The target is the HTH cro/C1-type domain-containing protein from Eubacteriales: MDFFDNEQVGKRLRHLRCIMDISVSEMADSLGVTTGHFRKWERGDHAISLVGLDMLHRLYGMDLNYLITGKVREQDFANALFEMSPEEFFFMMRQILENCEEIYRERKEQKIVEKEEETM
The starting binder: SFLDVFYPFALLIGQSPELVEKLDELIDVIEAAGDDDDDDLSDEEWDAKFKKAKSDLFSEALKTYERVQAEK

This is the structural model for those sequences.
Amino acid sequence: MDFFDNEQVGKRLRHLRCIMDISVSEMADSLGVTTGHFRKWERGDHAISLVGLDMLHRLYGMDLNYLITGKVREQDFANALFEMSPEEFFFMMRQILENCEEIYRERKEQKIVEKEEETM
Amino acid sequence: SFLDVFYPFALLIGQSPELVEKLDELIDVIEAAGDDDDDDLSDEEWDAKFKKAKSDLFSEALKTYERVQAEK
Repeated sequence: MDFFDNEQVGKRLRHLRCIMDISVSEMADSLGVTTGHFRKWERGDHAISLVGLDMLHRLYGMDLNYLITGKVREQDFANALFEMSPEEFFFMMRQILENCEEIYRERKEQKIVEKEEETM
Repeated sequence: SFLDVFYPFALLIGQSPELVEKLDELIDVIEAAGDDDDDDLSDEEWDAKFKKAKSDLFSEALKTYERVQAEK
């Protein structure tokens, strides 16, 4: 049984933020903390404050069970997975991977635009 | 919100520490690709890293799913 781990909590926070396509600066501003303080949460150097957790839930809809423990609605785990058809699994994975690709392409495109603006 | 799709995937994550690590590796590539640093890779090298991380995540997810289904 895994106990609470700030590094894993921070890792899941970073995963959720990235998958939602939200920058560190945007999320930190929403929470009223500095980007440096927010990055310490993602690295696991500091525990997320209770106020921070409440705001992550209320502002972004983050599931605090997942964020804190890595598990979503634990009482439903086995039934949902056991009943998932291959078609549902594949569709879910396509949705996940396509979202990641859109974010990846967007970030590369923004980097190119920033470099071109610097050379003008 | 994309979270409606992600949380079903999180059920698989709960079954496999290796799957968490593959997701983290993919997130690393996505965030590093947008960052400015001293050791910039070419577009082709970034795309290869992204493609590999994506393939590794899918493969680990499929492996985890098949393991869960075999336990039925």
Every structure and every outcome here comes from computation; nothing has been measured at the bench.

The first candidate carries a pair of changes, F2Q and L12R, both in the binder's first helix. In the starting design, F2 sits against the target's I19, Q95, I96 and N99, and L12 rests on the target's L81 and F89. Both changes swap a greasy side chain for a polar one, and L12R adds a positive charge. Made together, they give a poorer predicted binder, so the starting design remains the running best. Q2 keeps only I19, while R12 leaves its old partners and reaches the target's M84 instead. Nearby, the binder's F6 loses I96, and L11 loses F77 and L81. A likely reason is that polar groups pay poorly for the nonpolar contacts they replace, though the pair can't tell us which change costs more.

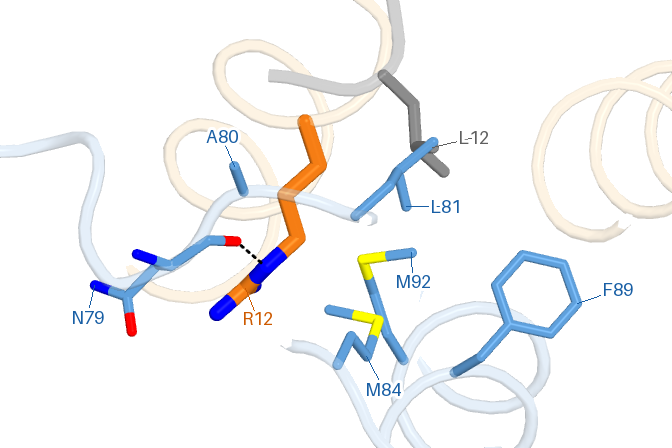
Close-up of L12R, with the old side chain in gray, the new one in orange and the target's N79, A80, L81, M84, F89 and M92 in blue. In every panel, a dashed line is a polar contact in that particular model; the description keeps to bonds found in a majority of the models.

The next candidate returns to position 2 with F2S and adds L57W in the third helix. F2 has the contacts we just met. L57 is different: it lies near the target's L97 but hardly meets it, so there may be room for something larger. In silico, this candidate underperforms the running best, and neither change is kept. W57 does find the target, settling against M93, I96 and L97. S2, however, has no lasting contact at all, and the binder's Y7 loses both its side-chain hydrogen bond to the backbone of D63 and its packing there. Serine is small and polar, so it probably can't fill the space a phenylalanine held. Whether L57W helps or hurts by itself remains open.

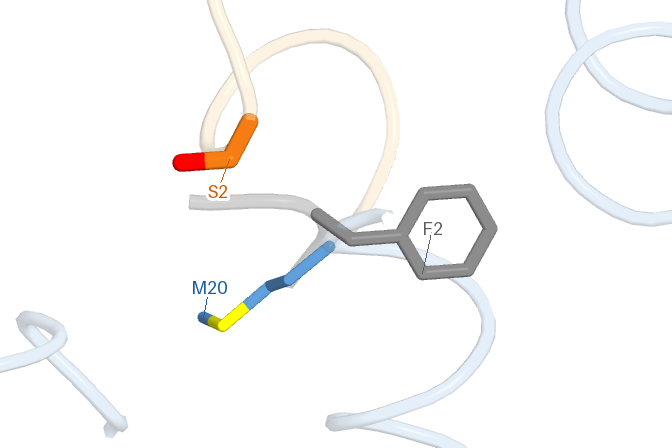
Close-up of F2S, with the old binder laid onto the new pose and the target's M20 drawn.

Now P8S in the first helix, together with L23F in the second. P8 only grazes the target's M92. L23 lies against the target's H15. One change makes a side chain smaller and more polar; the other replaces an aliphatic group with an aromatic ring. Together they make a better predicted binder, and both are carried forward into the new running best. F23 still rests on H15, now offering a flat ring to another ring, which may be a good match. S8 makes only glancing contact, with F77 and M92. Elsewhere, the binder's V5 gains M92 and L11 lets go of L81. The contacts shift only modestly, and they don't show how the gain divides between the two changes.

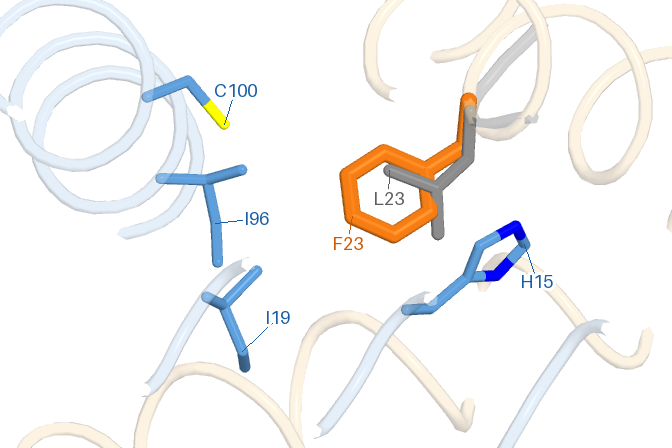
Close-up of L23F, with the target's H15, I19, I96 and C100 drawn.

A single change follows: A33M, near the end of the second helix. A33 is a small side chain resting on the target's Y104. Methionine is longer and flexible, so it could cover more of the surface. Predicted binding is unchanged, and the running best stays as it is, with A33. M33 does reach further, touching Y104, R107 and K108, and its backbone hydrogen-bonds to K111. But the binder's D35 gives up its own backbone hydrogen bond to K111, and D43 loses its salt bridge with K108, keeping only packing against it. The new contacts may simply be offset by the lost ones.

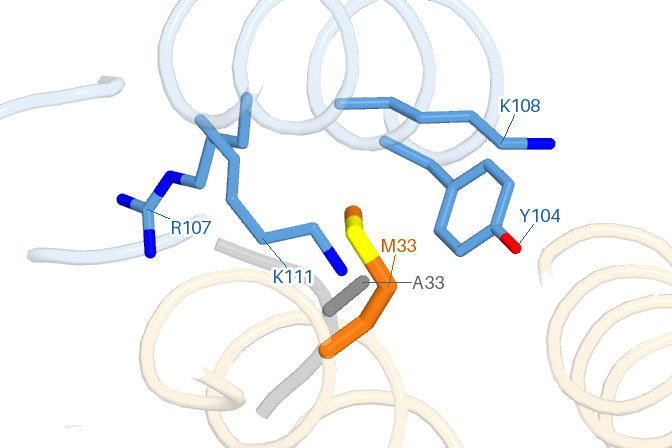
Close-up of A33M, with the target's Y104, R107, K108 and K111 drawn.

Position 20, at the start of the second helix, comes next, with V20F. The valine lies close to the target's Q8, K11 and H15 without really engaging any of them. Phenylalanine brings a much larger nonpolar surface to the same spot. This candidate outperforms the running best in silico, and V20F is carried forward alongside P8S and L23F. F20 now packs firmly against Q8, K11 and H15. There is a price nearby, since the binder's E21 loses its salt bridge with K11, and E31 comes near the target's E42, a like charge. As V20F is the only change here, the improvement belongs to it, and the likely reason is size: the ring fills space that valine leaves open.

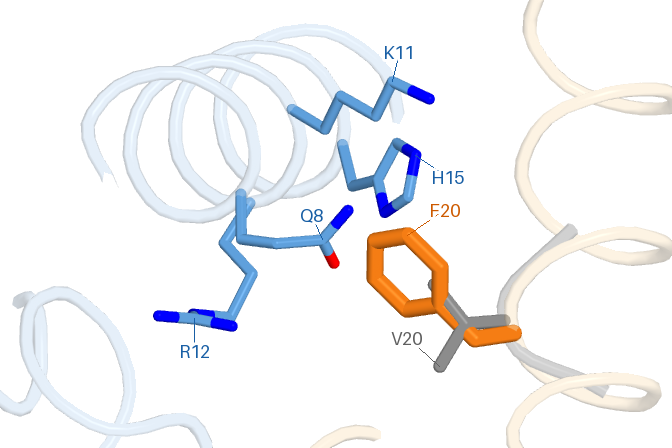
Close-up of V20F, with the target's Q8, K11, R12 and H15 drawn.

Back in the first helix, the next candidate tries A10D. A10 is a small residue against the target's Y66. Aspartate is not much larger, but it carries a negative charge. The modelled interface deteriorates, and A10 stays. D10 still touches Y66, and no other contact changes, so the contact list alone doesn't explain the loss. One plausible reading is that a charge next to an aromatic ring, with no positive partner listed, is less welcome than a small nonpolar group.

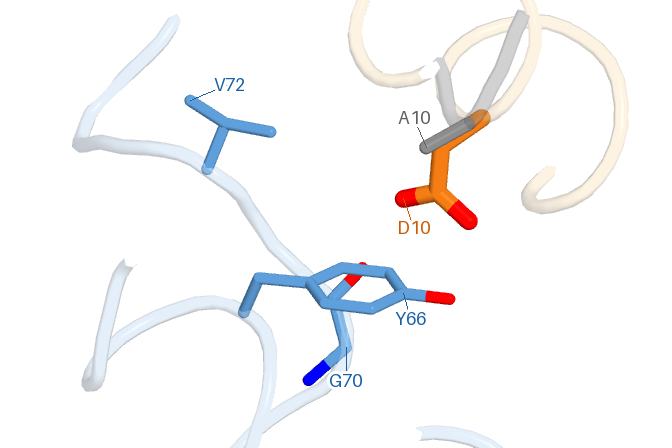
Close-up of A10D, with the target's Y66, G70 and V72 drawn.

If a larger ring helped at position 20, what about a larger one still? The next change is F20W, starting from the phenylalanine that touches Q8, K11 and H15. Tryptophan is predicted to bind more weakly, so F20 is retained. W20 meets the same target residues as before. Around it, though, the binder's D24 loses its packing on K11, and I27 loses its packing on R14. The extra bulk may be slightly more than this site can take without disturbing its neighbors.

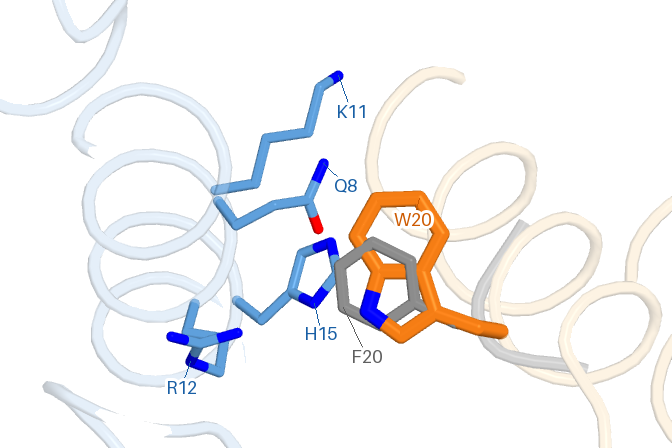
Close-up of F20W, with the target's Q8, K11, R12 and H15 drawn.

The following candidate pairs E31K in the second helix with K54R in the third. E31 forms salt bridges with the target's R14, R17 and R107, and also packs on R14 and C18, although E42 lies close by with the same charge. K54 packs on the target's L97 and has a salt bridge with E101. So one change reverses a charge, and the other preserves it. Predicted binding is greatly reduced, and both changes are dropped. R54 keeps the contacts that K54 had. K31 keeps none of the salt bridges and only brushes R14 and R107, while the binder's I30 also loses C18. A positive side chain facing positive target residues should be repelled, which makes E31K the likelier culprit, but the pair doesn't prove it.

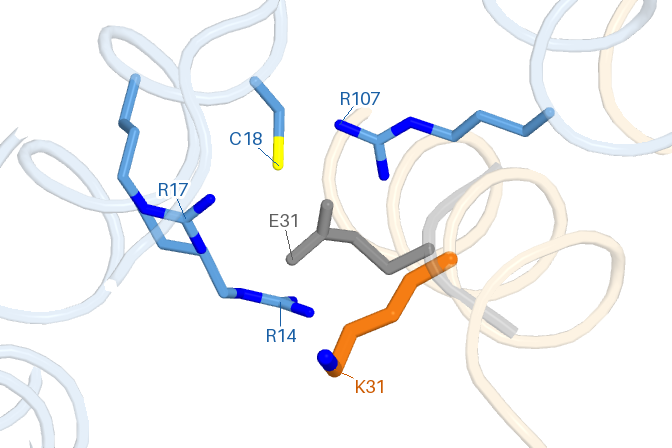
Close-up of E31K, with the target's R14, R17, C18 and R107 drawn.

L11R puts another charge in the first helix. In the running best, L11 packs against the target's V72, F77 and L81, all nonpolar, so a charged replacement might look risky. The computed outcome is level with the running best, and L11 stays in place. R11 rests on the same V72, F77 and L81. Arginine has a long carbon chain before its charged end, and that chain may be enough to stand in for leucine here.

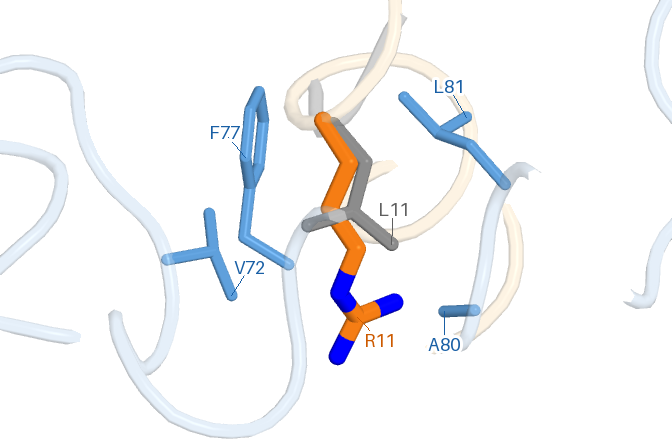
Close-up of L11R, with the target's V72, F77, A80 and L81 drawn.

A subtler change comes next: Q15E, just beyond the first helix's main contacts. Q15 packs on the target's L81. Glutamate is almost the same size, but it is negatively charged. Predicted binding holds steady, and the running best keeps Q15. E15 still sits on L81, and no other contact moves. With the size preserved and no charged partner listed, there is little here for the new charge to gain or lose.

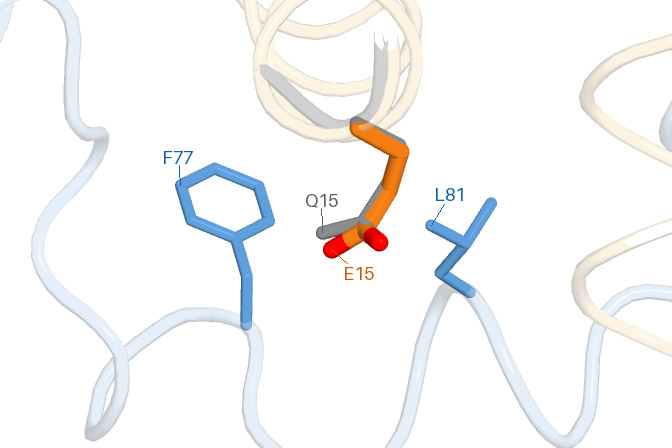
Close-up of Q15E, with the target's F77 and L81 drawn.

This candidate combines Y7S with F20V, which takes position 20 back to its original residue. Y7, in the first helix, packs on the target's L16, D63, Y66 and V72, and its side chain hydrogen-bonds to the backbone of D63. F20 has its contacts with Q8, K11 and H15. The result is a much poorer predicted binder, and the running best keeps Y7 and F20. S7 only skims V72, and its hydrogen bond to D63 is gone. V20 is again merely near Q8 and H15, and the binder's D24 loses its salt bridge with K11. Both positions give up a large aromatic side chain, and that lost surface probably matters. We already know that valine is the weaker choice at position 20; how much Y7S adds is not isolated.

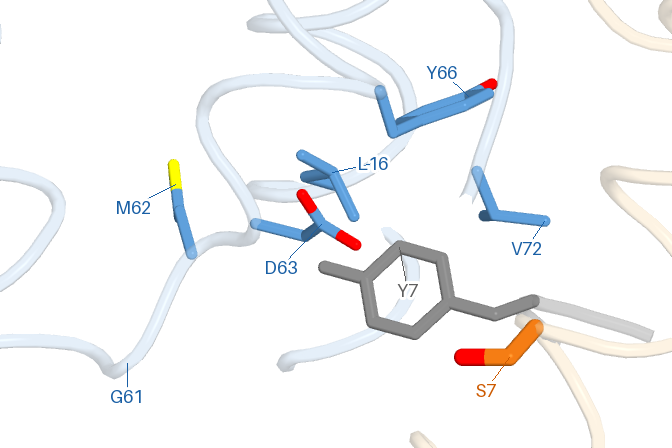
Close-up of Y7S, with the target's L16, G61, M62, D63, Y66 and V72 drawn.

Position 31 returns, now as E31W, joined by Y65R in the third helix. E31 brings its salt bridges to R14, R17 and R107. Y65 packs on the target's M84, P86 and F89, and its side chain hydrogen-bonds to the backbone of M84 and S85. The modelled interface deteriorates badly, and neither change is kept. W31 packs on C18, S23 and R107 but has no charge to answer the arginines. R65 holds on to F89 and the backbone of M84, losing S85 and P86. Elsewhere, the binder's I30 loses C18 and V68 loses F82. Losing the negative charge at 31 is a reasonable suspect, as it was with lysine, but once more it has a companion.

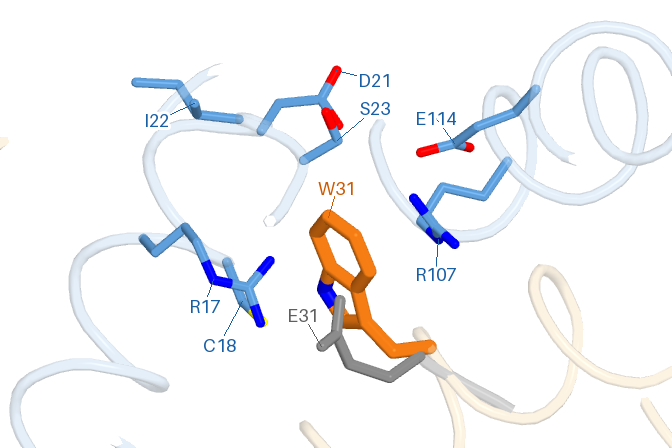
Close-up of E31W, with the target's R17, C18, D21, I22, S23, R107 and E114 drawn.

F58H is a single change in the third helix. F58 packs on the target's F90, M93 and L97. Histidine is also a ring, but smaller and more polar. The candidate comes out on a par with the running best as a predicted binder, and F58 remains. H58 touches the same F90, M93 and L97, and the binder's L62 picks up F90. Keeping a flat ring in place may be what lets this position tolerate the change.

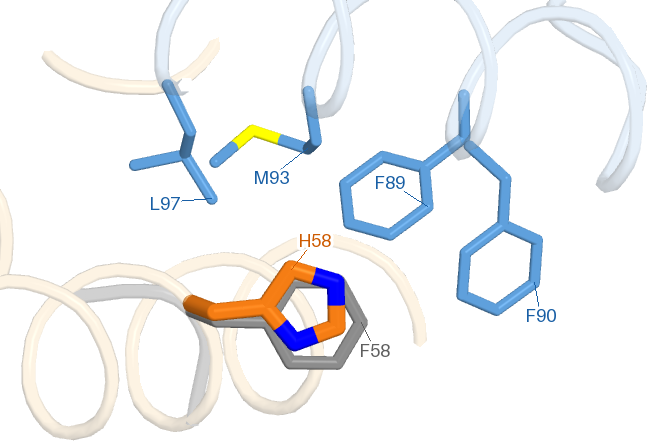
Close-up of F58H, with the target's F89, F90, M93 and L97 drawn.

Next, G14F, near the end of the first helix. G14 has no lasting contact with the target, so a large side chain could in principle add one. Instead, this is a poorer predicted binder, and the glycine stays. F14 does gain contacts, with H15, I19 and Y66. But the binder's F2 loses I19, I96 and N99, while F6, Y7 and F9 pick up Q95, M20 and M84 respectively. Such spread-out changes suggest that the bulky ring shifts the first helix, trading established contacts for new ones.

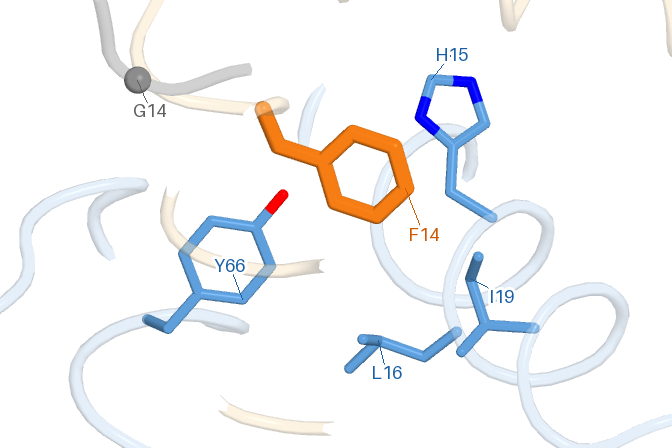
Close-up of G14F, with the old binder laid onto the new pose and the target's H15, L16, I19 and Y66 drawn.

The next candidate changes two aromatic residues: F6W in the first helix and F50L in the third. F6 packs on the target's L16, I19, Y66 and I96. F50 packs on C100, E101 and Y104. Together, the changes are predicted to bind more weakly than the running best, so both phenylalanines stay. W6 keeps L16, I19 and Y66 but loses I96, and L50 keeps E101 and Y104 but loses C100. Small gains appear elsewhere, with F20 reaching R12 and L57 reaching M93. Phenylalanine may simply fit both places better in size, though the pair leaves each one's share unknown.

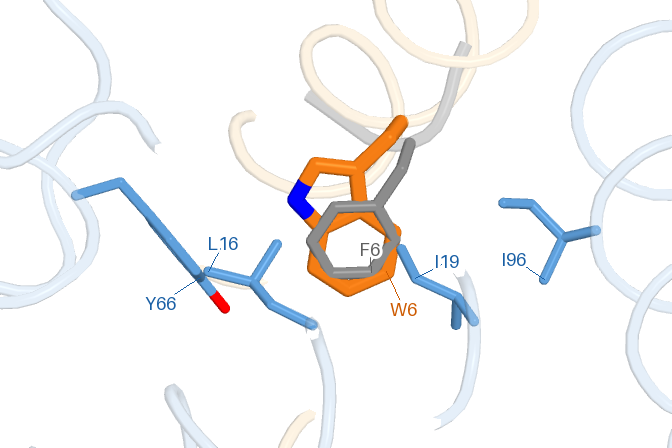
Close-up of F6W, with the target's L16, I19, Y66 and I96 drawn.

I30V trims a side chain in the middle of the second helix. I30 packs on the target's C18, C100 and Y104. Valine has the same branched, nonpolar character with a little less reach. Predicted binding is essentially unchanged, and I30 stays. V30 keeps C18 and Y104 and exchanges C100 for I103, while the binder's L57 gains M93. One nonpolar contact replacing another is consistent with an even result.

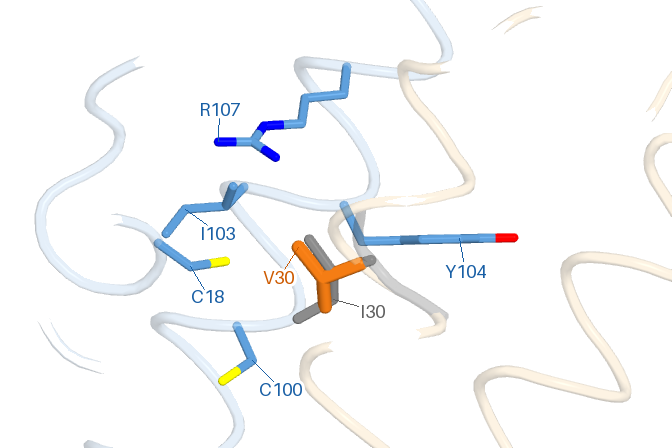
Close-up of I30V, with the target's C18, C100, I103, Y104 and R107 drawn.

The overall best, then, is the starting design with P8S, L23F and V20F, and it is a far better predicted binder than the design we began with: SFLDVFYSFALLIGQSPELFEKFDELIDVIEAAGDDDDDDLSDEEWDAKFKKAKSDLFSEALKTYERVQAEK

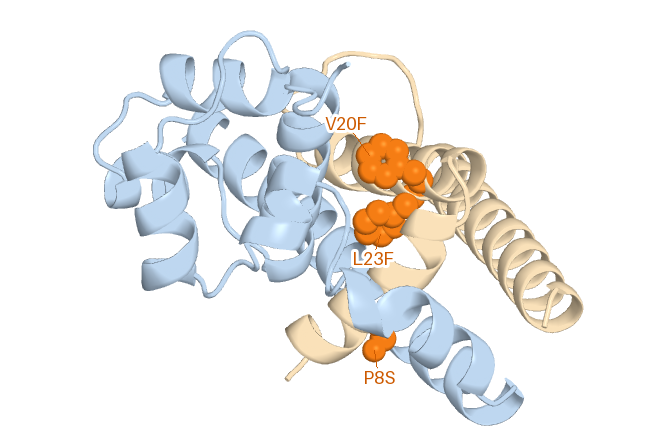
The whole final complex, with the target in pale blue, the binder in pale orange, and the side chains that differ from the start shown as orange spheres.

So what does this target want from a binder? The predictions favor a first helix that presents nonpolar and aromatic side chains: F2, F6 and Y7 against the groove lined by the target's L16, I19, Y66 and I96, and L12 against L81 and F89. Polar replacements at 2, 7 and 12 all appear in losing candidates, though always with a second change. Position 10 favors a small, uncharged residue, and position 14 favors glycine over a bulky ring. Positions 11 and 15 are more forgiving, provided the side chain still covers L81.

In the second helix, the clearest lesson is at position 20, where phenylalanine beats both valine and tryptophan beside the target's Q8, K11 and H15. An aromatic residue at 23 looks promising beside H15, but it arrived with P8S. Position 31 faces R14, R17 and R107, and the predictions favor a negative charge there; lysine and tryptophan both went with large losses, each in a pair. Positions 30 and 33 accept modest nonpolar variation.

In the third helix, a ring at 58 suits F90, M93 and L97, and histidine serves as well as phenylalanine. F50 and Y65 look worth keeping, on less certain evidence. Above all, avoid placing positive charge against the target's arginines, giving up large nonpolar contacts for small polar groups, or adding bulk that disturbs contacts already made.